Design review: a three-helix minibinder for NEDD8

The target is NEDD8, a ubiquitin-like protein, and the binder is an 87-residue minibinder.

Target sequence: MLIKVKTLTGKEIEIDIEPTDKVERIKERVEEKEGIPPQQQRLIYSGKQMNDEKTAADYKIQGGSVLHLVLALRGGEVLHCPTSLLLTL
Starting binder sequence: SLAEMPAMAELMALIMDASDLIIEIWEAQDAGESVRRSIRKLKRMIRRDKRTLRRFRRLGVRFQARITKNVIENLEEFLRHVEALNQ

Predicted complex (target, then binder):
């Protein structure tokens, strides 16, 4: 099923997933398209941060659903992300 | 343009600040903690970012202005979600 991932900067990407796919797998699909390591990703659906161990079905994600992507910065620093690829938007 | 390099750095910081605050709010919600102070921080950030947007437009840094506008709209959408959940 096709879903959309919307970034904070307004970029939208489409990914193809199955209901049995774990959130971790969804993050891997995002990495393929955007170059963002899964460890830096936070995915949100219906106001809930998604747990890596759960599946798309656990969140009742359907075709055409919109997920929101936010970056998590390890170590609490303001600027240390080397992946400025996000700004190639 | 000489204005573009400082504006890009400012945009990067703006995006990272927004990301950090969104995550802070969600983590507080997940822990059952109050988000009232963080909501006030979010409202202040939106106001500051709107001032930044106006400045970017005056400087003619169109790419940075466009991205800033998108961040503001997404922060406003996020704020509506959080306020609805924490009535």
């Amino acid at each position: 099923m096709l879903i959309k991932v919307k970034t904070l900067t307004g970029k939208e990407i489409e990914i193809d997933i199955e209901p049995t796919d774990k959130v971790e797998r969804i993050k891997e699909r995002v990495e393929e398209k955007e170059g963002i390591p899964p460890q830096q990703q936070r995915l949100i659906y219906s106001g809930k941060q998604m747990n890596d161990e759960k599946t798309a079905a656990d969140y009742k994600i359907q075709g055409g659903s919109v997920l929101h992507l936010v970056l998590a910065l390890r170590g609490g620093e303001v600027l240390h992300c080397p992946t400025s690829l996000l700004l190639t938007l | 343009s000489l204005a573009e390099m400082p504006a890009m750095a400012e945009l990067m910081a703006l995006i990272m600040d927004a990301s950090d605050l969104i995550i802070e709010i969600w983590e507080a919600q997940d822990a059952g903690e109050s988000v009232r102070r963080s909501i006030r921080k979010l409202k202040r950030m939106i106001r500051r970012d709107k001032r930044t947007l106006r400045r970017f437009r005056r400087l003619g840094v169109r790419f940075q202005a466009r991205i800033t506008k998108n961040v503001i709209e997404n922060l406003e959408e996020f704020l509506r979600h959080v306020e609805a959940l924490n009535q």

Every structure and every outcome below is computed; nothing here has been measured.

1. Round 1 takes the starting design as the reference and makes two changes, M16->L on helix 1 and E77->Y on helix 3. In the reference, M16 rests against the target's L73 and L79, while E77 has only light contact with the target's K6 and H68. The double variant is predicted to bind on par with the reference, so neither change is carried forward. L16 now sits against V78 of the target, and Y77 lies against H68. One greasy side chain replaces another at 16, and an aromatic ring can plausibly stack or pack near a histidine, which may be why little changes overall.

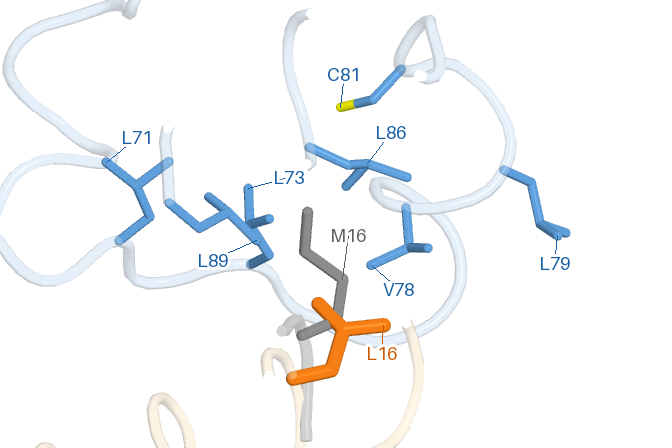
Close-up of M16->L, with the old side chain in gray, the new one in orange and target residues including L73, V78 and L79 in blue. Dashes in these pictures mark polar contacts in a single prediction; some don't hold up in repeat predictions, and the text doesn't count them.

2. Round 2 tries D17->H on helix 1 with L75->K on helix 3. D17 has no lasting contact with the target, and L75 only grazes the target's L8. The variant carrying both changes loses affinity, according to the prediction, and the reference stands. The model gives no reliable placement for this variant, so its new contacts cannot be read. A likely contributor is K75, which puts a charge beside a greasy target leucine, but the pair is not separated.

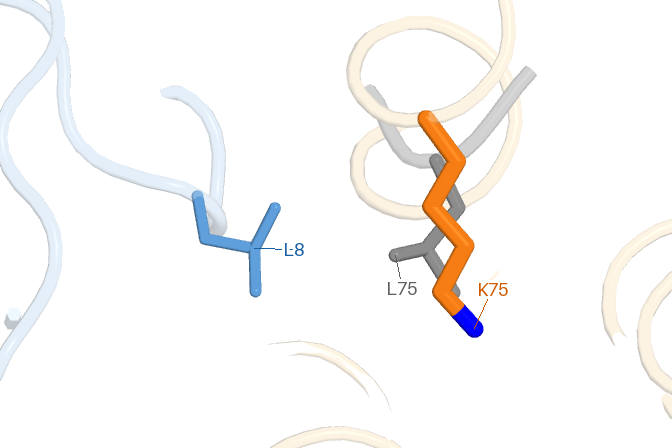
Close-up of L75->K beside the target's L8.

3. Round 3 pairs M12->A on helix 1 with N70->Y on helix 3. M12 covers the target's L87. N70 hydrogen-bonds to the backbone of T9 and also touches T9 and G10 on the target. From what the model says, the pair likely diminishes binding, and the reference is kept. The new pose is too uncertain to interpret. Alanine gives up most of methionine's greasy surface, and tyrosine is much larger than asparagine; either could hurt, and this round cannot say which does.

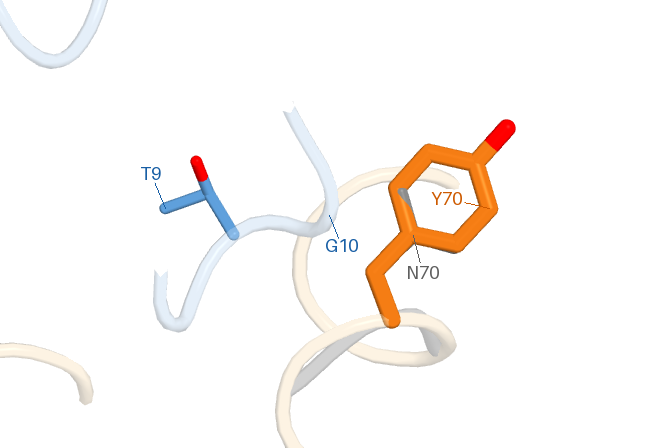
N70->Y laid onto the earlier design's pose, near the target's T9 and G10.

4. Round 4 returns to position 70 with N70->H, alongside D20->M on helix 1. D20 sits at the edge of contact with the target's L73, and N70 makes the same T9 and G10 contacts as before. Taken together, the two changes appear to disfavor binding in the prediction, and neither is kept. Again there is no dependable pose to inspect. Histidine, like tyrosine, places a ring where a compact amide was, which may fit poorly against T9 and G10, though D20->M could share the blame.

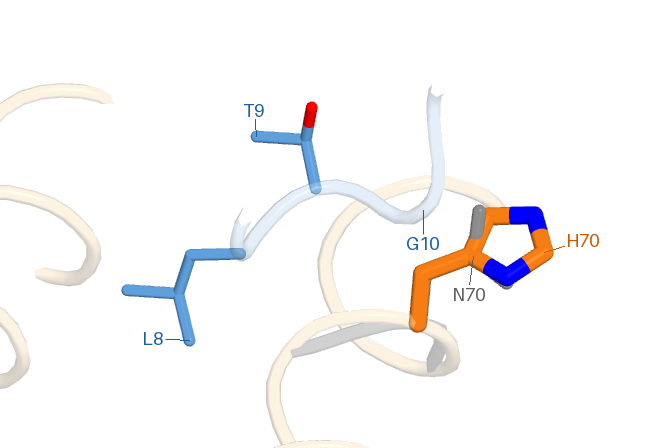
N70->H laid onto the earlier design's pose, with the target's L8, T9 and G10.

5. Round 5 makes M16->Q on helix 1 and H81->D on helix 3. M16 touches the target's L73 and L79; H81 has no settled contact with the target. The double variant has been scored against the reference, and its predicted binding is judged better. Both changes are carried forward, so the reference now has Q16 and D81. Q16 lies against the target's V78, and D81 against S46. Elsewhere, the binder's M12 gains V78 and L79, and its I15 gains L89. The benefit may come from this broader contact along the target's C-terminal segment, but the two changes are not tested apart.

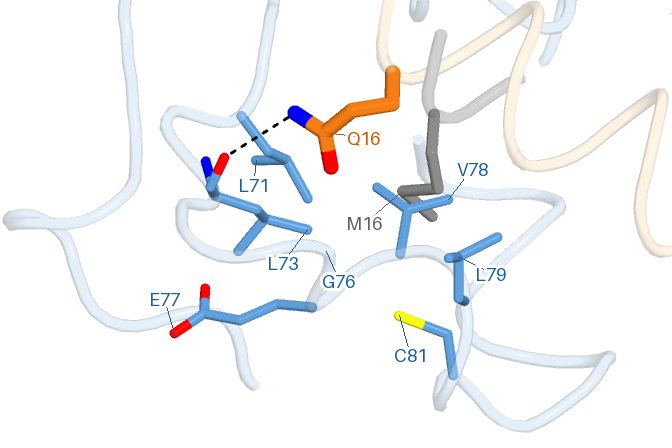
Close-up of M16->Q, with target residues including L73, V78 and L79.

6. Round 6 works from the new reference with I67->Y and E77->T, both on helix 3. I67 rests on the target's T9, and E77 now hydrogen-bonds to the target's H68. I67->Y with E77->T vs. the reference: weaker, by prediction, so the reference is unchanged. Y67 keeps T9 and adds L87, but T77 only skims H68, and the binder's W26 loses its contact with R42. Threonine is shorter than glutamate and uncharged, so the weakened link to H68 is a plausible cause, though not an isolated one.

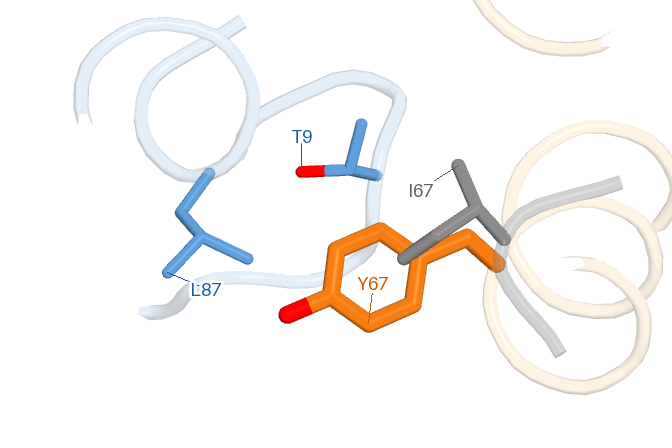
Close-up of I67->Y, with the target's T9 and L87.

7. Round 7 combines I15->W on helix 1 with V82->Q on helix 3. I15 nestles against the target's L86 and L89, while V82 is only marginally in contact with G47. This is a variant whose binding is predicted to be weaker than that of the reference, and it is dropped. W15 reaches more target residues than isoleucine did (L8, L71, L73, L86 and L87), and Q82 stays marginal at G47. Yet the binder's M12 gives up V78, L79 and L86, taking T83 and L87 instead. Tryptophan's bulk probably displaces neighbors, so more contacts at one position need not mean a better fit.

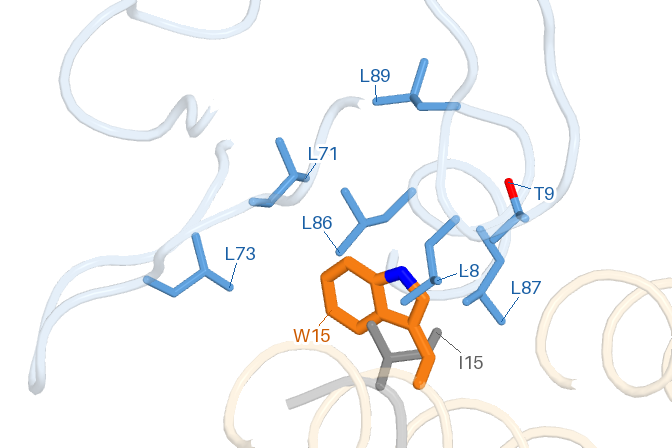
Close-up of I15->W, with target residues including L8, L71, L73, L86 and L89.

8. Round 8 changes A18->P on helix 1 and N74->D on helix 3. A18 lies close to the target's L8 with little real contact. N74 hydrogen-bonds to K6 and to the backbone of T7 and L8, and also leans on L8. The variant loses a great deal of affinity in the prediction, and the reference holds. No trustworthy pose remains. Proline inside a helix is disruptive because it lacks the backbone NH that helices use, so it is a strong suspect, but replacing the amide at 74 may matter too.

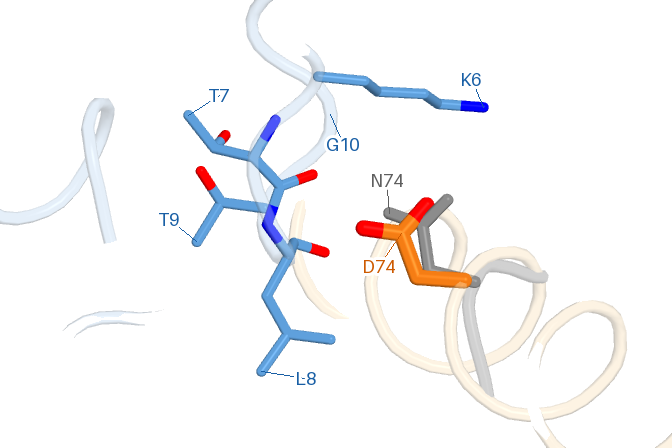
N74->D laid onto the earlier design's pose, with the target's K6, T7, L8, T9 and G10.

9. Round 9 trims one side chain and enlarges another: I22->V on helix 1 and F63->W on helix 3. I22 fills in against the target's V70, and F63 covers L86 and L87. From what the model says, the pair likely weakens binding, and the reference stays. V22 makes only slight contact with I44 and V70, and W63 keeps L87 but not L86. Valine is one carbon smaller than isoleucine, which could explain the thinner contact at V70; how much each change costs remains open.

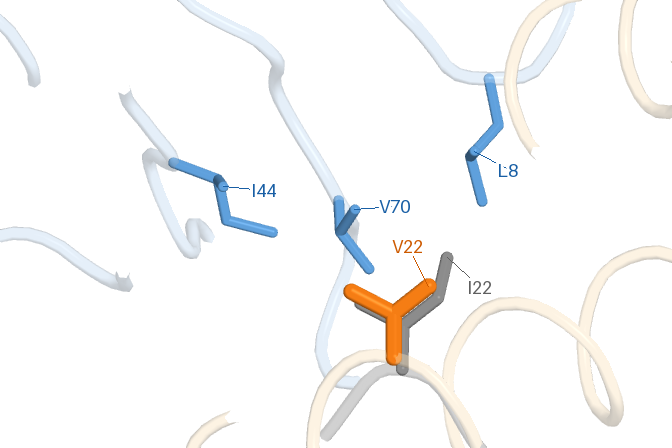
Close-up of I22->V, with the target's L8, I44 and V70.

10. Round 10 tests A18->I together with Q29->N, both on helix 1. A18 sits near the target's L8, and Q29 reaches the edges of G47 and K48. Taken as a pair, these changes appear to disfavor binding strongly in the prediction, and neither is adopted. The model settles on no clear pose. Isoleucine is much bulkier than alanine, so there may be too little room for it next to L8; asparagine is also shorter than glutamine, and its share is unknown.

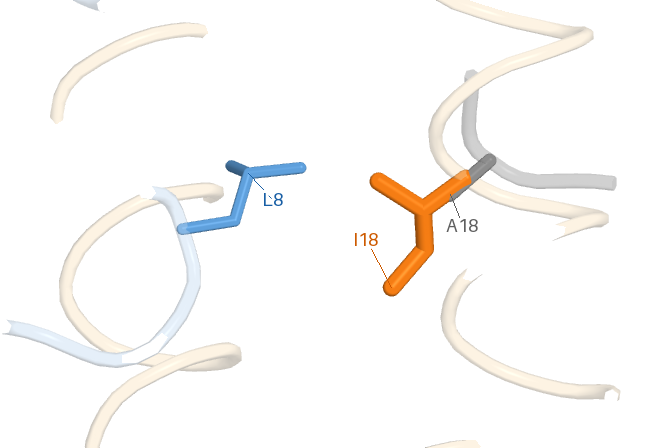
Close-up of A18->I near the target's L8.

11. Round 11 makes E77->A and L85->F on helix 3. E77 holds its hydrogen bond to the target's H68, and L85 lies over G47 and K48. The variant has been compared with the reference, and its binding is predicted to be far worse; the reference remains. The resulting arrangement is not well defined. Alanine cannot make a side-chain hydrogen bond, so the H68 link must go, while phenylalanine brings a larger, flat ring to the G47 loop. The round does not tell the two effects apart.

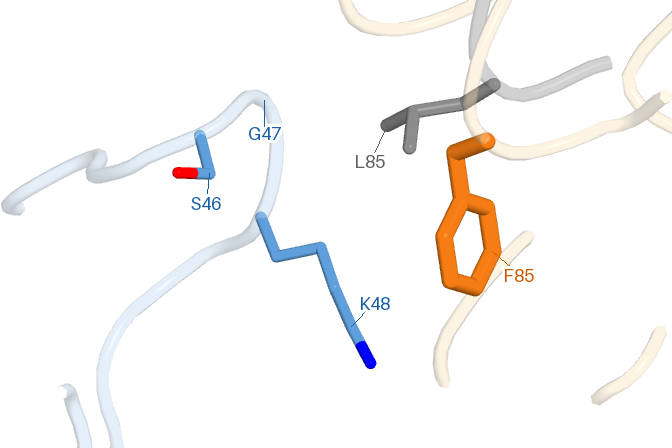
Close-up of L85->F, with the target's S46, G47 and K48.

12. Round 12 changes V71->A and L75->Y, both on helix 3 and both near the target's L8. V71 makes a firm greasy contact with L8; L75 makes a faint one. V71->A with L75->Y vs. the reference: much weaker, as modelled, and the reference is retained. The pose is too unsure for any new contacts to be listed. Alanine offers less greasy surface to L8 and tyrosine adds bulk and a hydroxyl nearby, so the covering of L8 is probably disturbed.

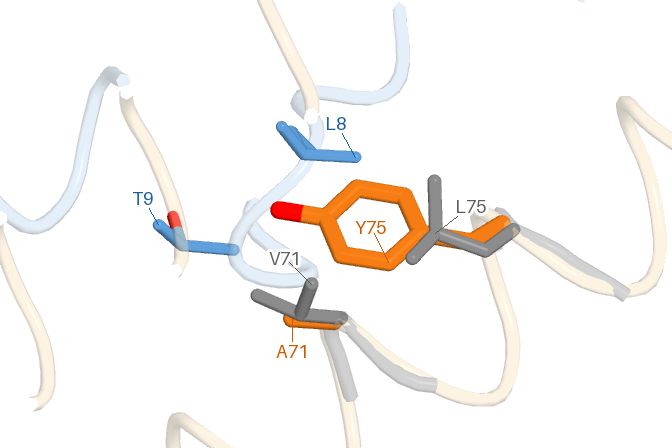
V71->A and L75->Y laid onto the earlier design's pose, with the target's L8 and T9.

13. Round 13 comes back to two helix 3 positions with N70->A and L85->M. N70 still bonds to the backbone of T9 and touches T9 and G10; L85 still covers G47 and K48. The double variant is expected to bind far more weakly than the reference, which is left as it was. No firm pose comes out. Alanine removes both the amide and most of the side chain's bulk at T9, a likely loss, but L85->M changes at the same time.

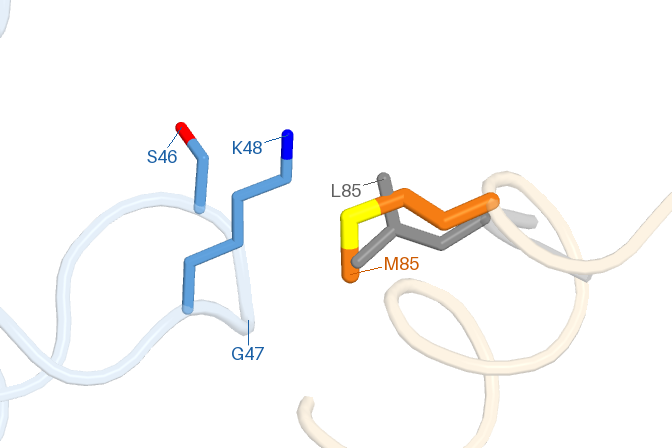
Close-up of L85->M, with the target's S46, G47 and K48.

14. Round 14 revisits the positions changed in round 5, with Q16->M restoring the original residue and D81->Y introducing a new one. Q16 rests against the target's V78, and D81 against S46. The variant loses affinity by a wide margin in the prediction, and Q16 and D81 stay. The pose is not resolved with confidence. Because M16 served the starting design adequately, the large tyrosine in place of a small acid by S46 may be the greater problem, though this is only an inference.

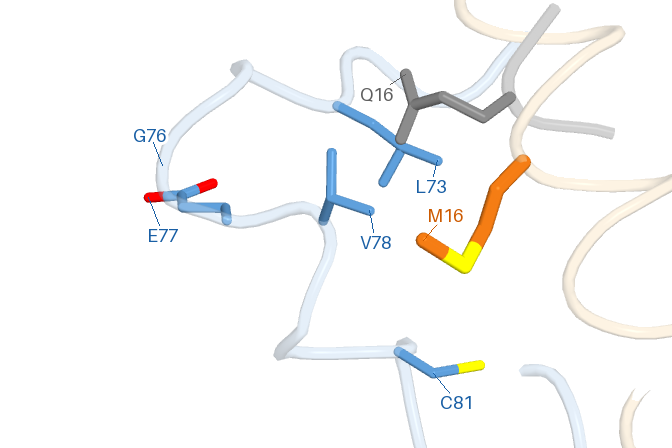
Close-up of Q16->M, with target residues including L73 and V78.

15. Round 15 makes A13->F and W26->V on helix 1. A13 only just meets the target's L79, whereas W26 covers R42, I44, Q49 and V70. The variant's binding is predicted to be far stronger than that of the reference, and both changes are carried forward. F13 has no lasting target contact. V26 keeps I44 and Q49, the binder's I23 picks up R42, and its E27 forms a salt bridge with R42, although M12 loses V78 and L79. One reading is that the smaller valine leaves R42 open to the oppositely charged E27. The contacts do not show what F13 contributes.

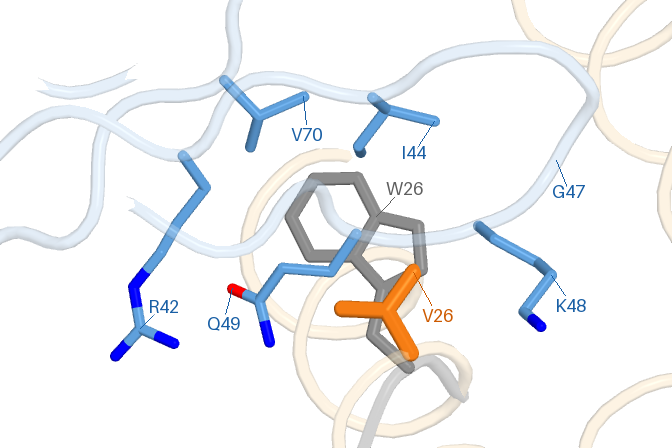
Close-up of W26->V, with target residues including R42, I44, Q49 and V70.

16. Round 16, starting from the F13 and V26 reference, tries E77->L and F78->M on helix 3. E77 hydrogen-bonds to the target's H68, and F78 sits on I44 and G47. From what the model says, the pair likely diminishes binding, so it is not kept. L77 has only passing contact with H68, M78 holds G47 but not I44, and L85 lets go of G47, while F13 gains L79. Leucine cannot replace glutamate's polar link, and methionine lacks the aromatic ring; both may count.

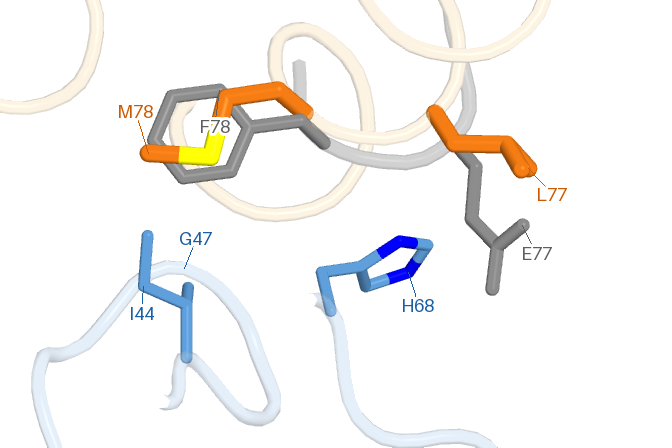
Close-up of E77->L and F78->M, with the target's I44, G47 and H68.

17. Round 17 makes two conservative changes on helix 1, V26->L and E27->D. V26 contacts the target's I44 and Q49, and E27 is salt-bridged to R42. Taken together, they appear to be binding-neutral in the prediction, and the reference does not move. L26 keeps both contacts and adds K48. D27 hydrogen-bonds to Q49 instead of pairing with R42, and the binder's V71 gains L8. Each change preserves the chemical character of its position, greasy at 26 and acidic at 27, which fits the even result.

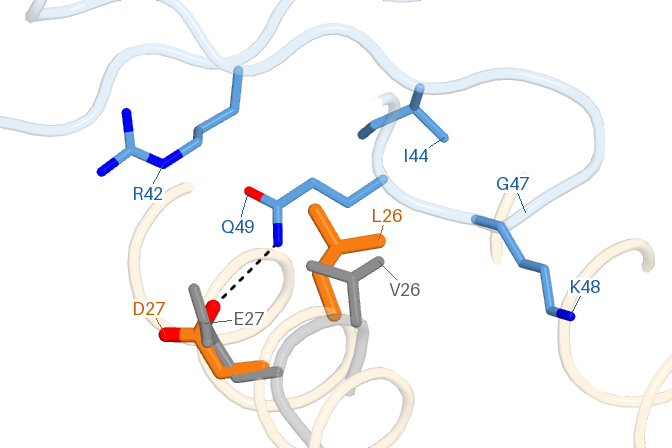
Close-up of V26->L and E27->D, with the target's R42, I44, G47, K48 and Q49.

18. Round 18 tests N74->D again, now with F78->W, both on helix 3. N74 hydrogen-bonds to the backbone of T7 and L8 and rests on L8; F78 covers I44 and G47. The variant has been scored against the reference, and its predicted binding is far worse. Neither change stays. D74 keeps L8 but not the hydrogen bonds, and W78 keeps I44 but not G47. On helix 1, E27 loses R42, Q29 loses the G47 backbone and D30 loses Q49. Aspartate lacks asparagine's NH2 group, and tryptophan is larger than phenylalanine, so either may unsettle the interface.

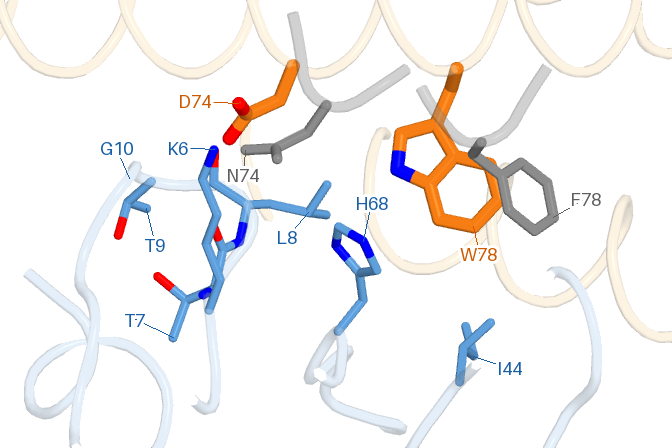
Close-up of N74->D and F78->W, with target residues including T7, L8, I44 and H68.

19. Round 19 pairs E27->D on helix 1 with N70->L on helix 3. E27 is salt-bridged to the target's R42, and N70 bonds to the T9 backbone while touching T9 and G10. The double variant keeps its affinity, as far as the prediction can tell, and the reference is unchanged. D27 retains the salt bridge and adds a hydrogen bond to Q49; L70 still rests on T9 but loses the hydrogen bond. Retained acid chemistry at 27 and greasy contact at 70 may offset that loss.

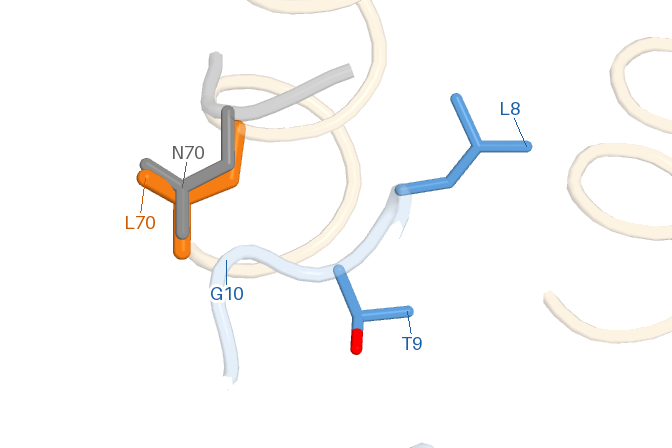
Close-up of N70->L, with the target's L8, T9 and G10.

The best design overall is therefore the round 15 variant, which carries A13->F, M16->Q, W26->V and H81->D and is predicted to bind far better than the starting design.

Final binder sequence: SLAEMPAMAELMFLIQDASDLIIEIVEAQDAGESVRRSIRKLKRMIRRDKRTLRRFRRLGVRFQARITKNVIENLEEFLRDVEALNQ

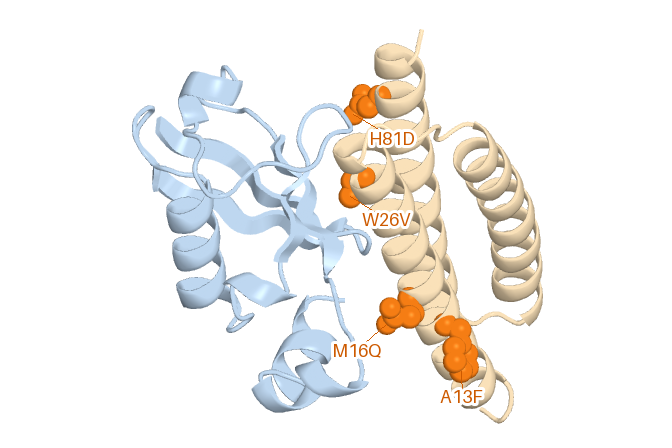
The whole final complex, with NEDD8 in pale blue, the binder in pale orange, and the side chains that differ from the start (F13, Q16, V26 and D81) as orange spheres.

What this target wants from a binder, as far as these predictions go, is a greasy core with well-placed polar contacts around it. On helix 1, the predictions favor medium-sized greasy residues at 15, 22, 23 and 26, facing the target's L8, I44, V70 and L89. Valine and leucine both serve at 26, whereas tryptophan at 15 and valine at 22 appear in weaker pairs. An acid at 27 suits R42 and Q49, and glutamate and aspartate look interchangeable there. Position 18 is best left as alanine, since proline and isoleucine both sit in much weaker variants.

On helix 3, asparagine at 74 is the safer choice beside T7 and L8, as both aspartate pairs fare far worse. Position 77 should engage H68: glutamate does so in the best design, tyrosine is tolerated in the starting one, and threonine, alanine and leucine all appear in losing pairs. Phenylalanine at 78 and leucine at 85 are favored around I44, G47 and K48. At 70, asparagine works and leucine seems tolerated, so the hydrogen bond to T9 looks replaceable, while tyrosine, histidine and alanine come with losses. Glutamine at 16 and aspartate at 81 came in together and are best kept together.

The main things to avoid are extra bulk in places already filled, a charge next to L8, and trimming the greasy contacts. Nearly all of this rests on paired changes, so the next useful step is to test the key positions one at a time, starting with F13 and V26.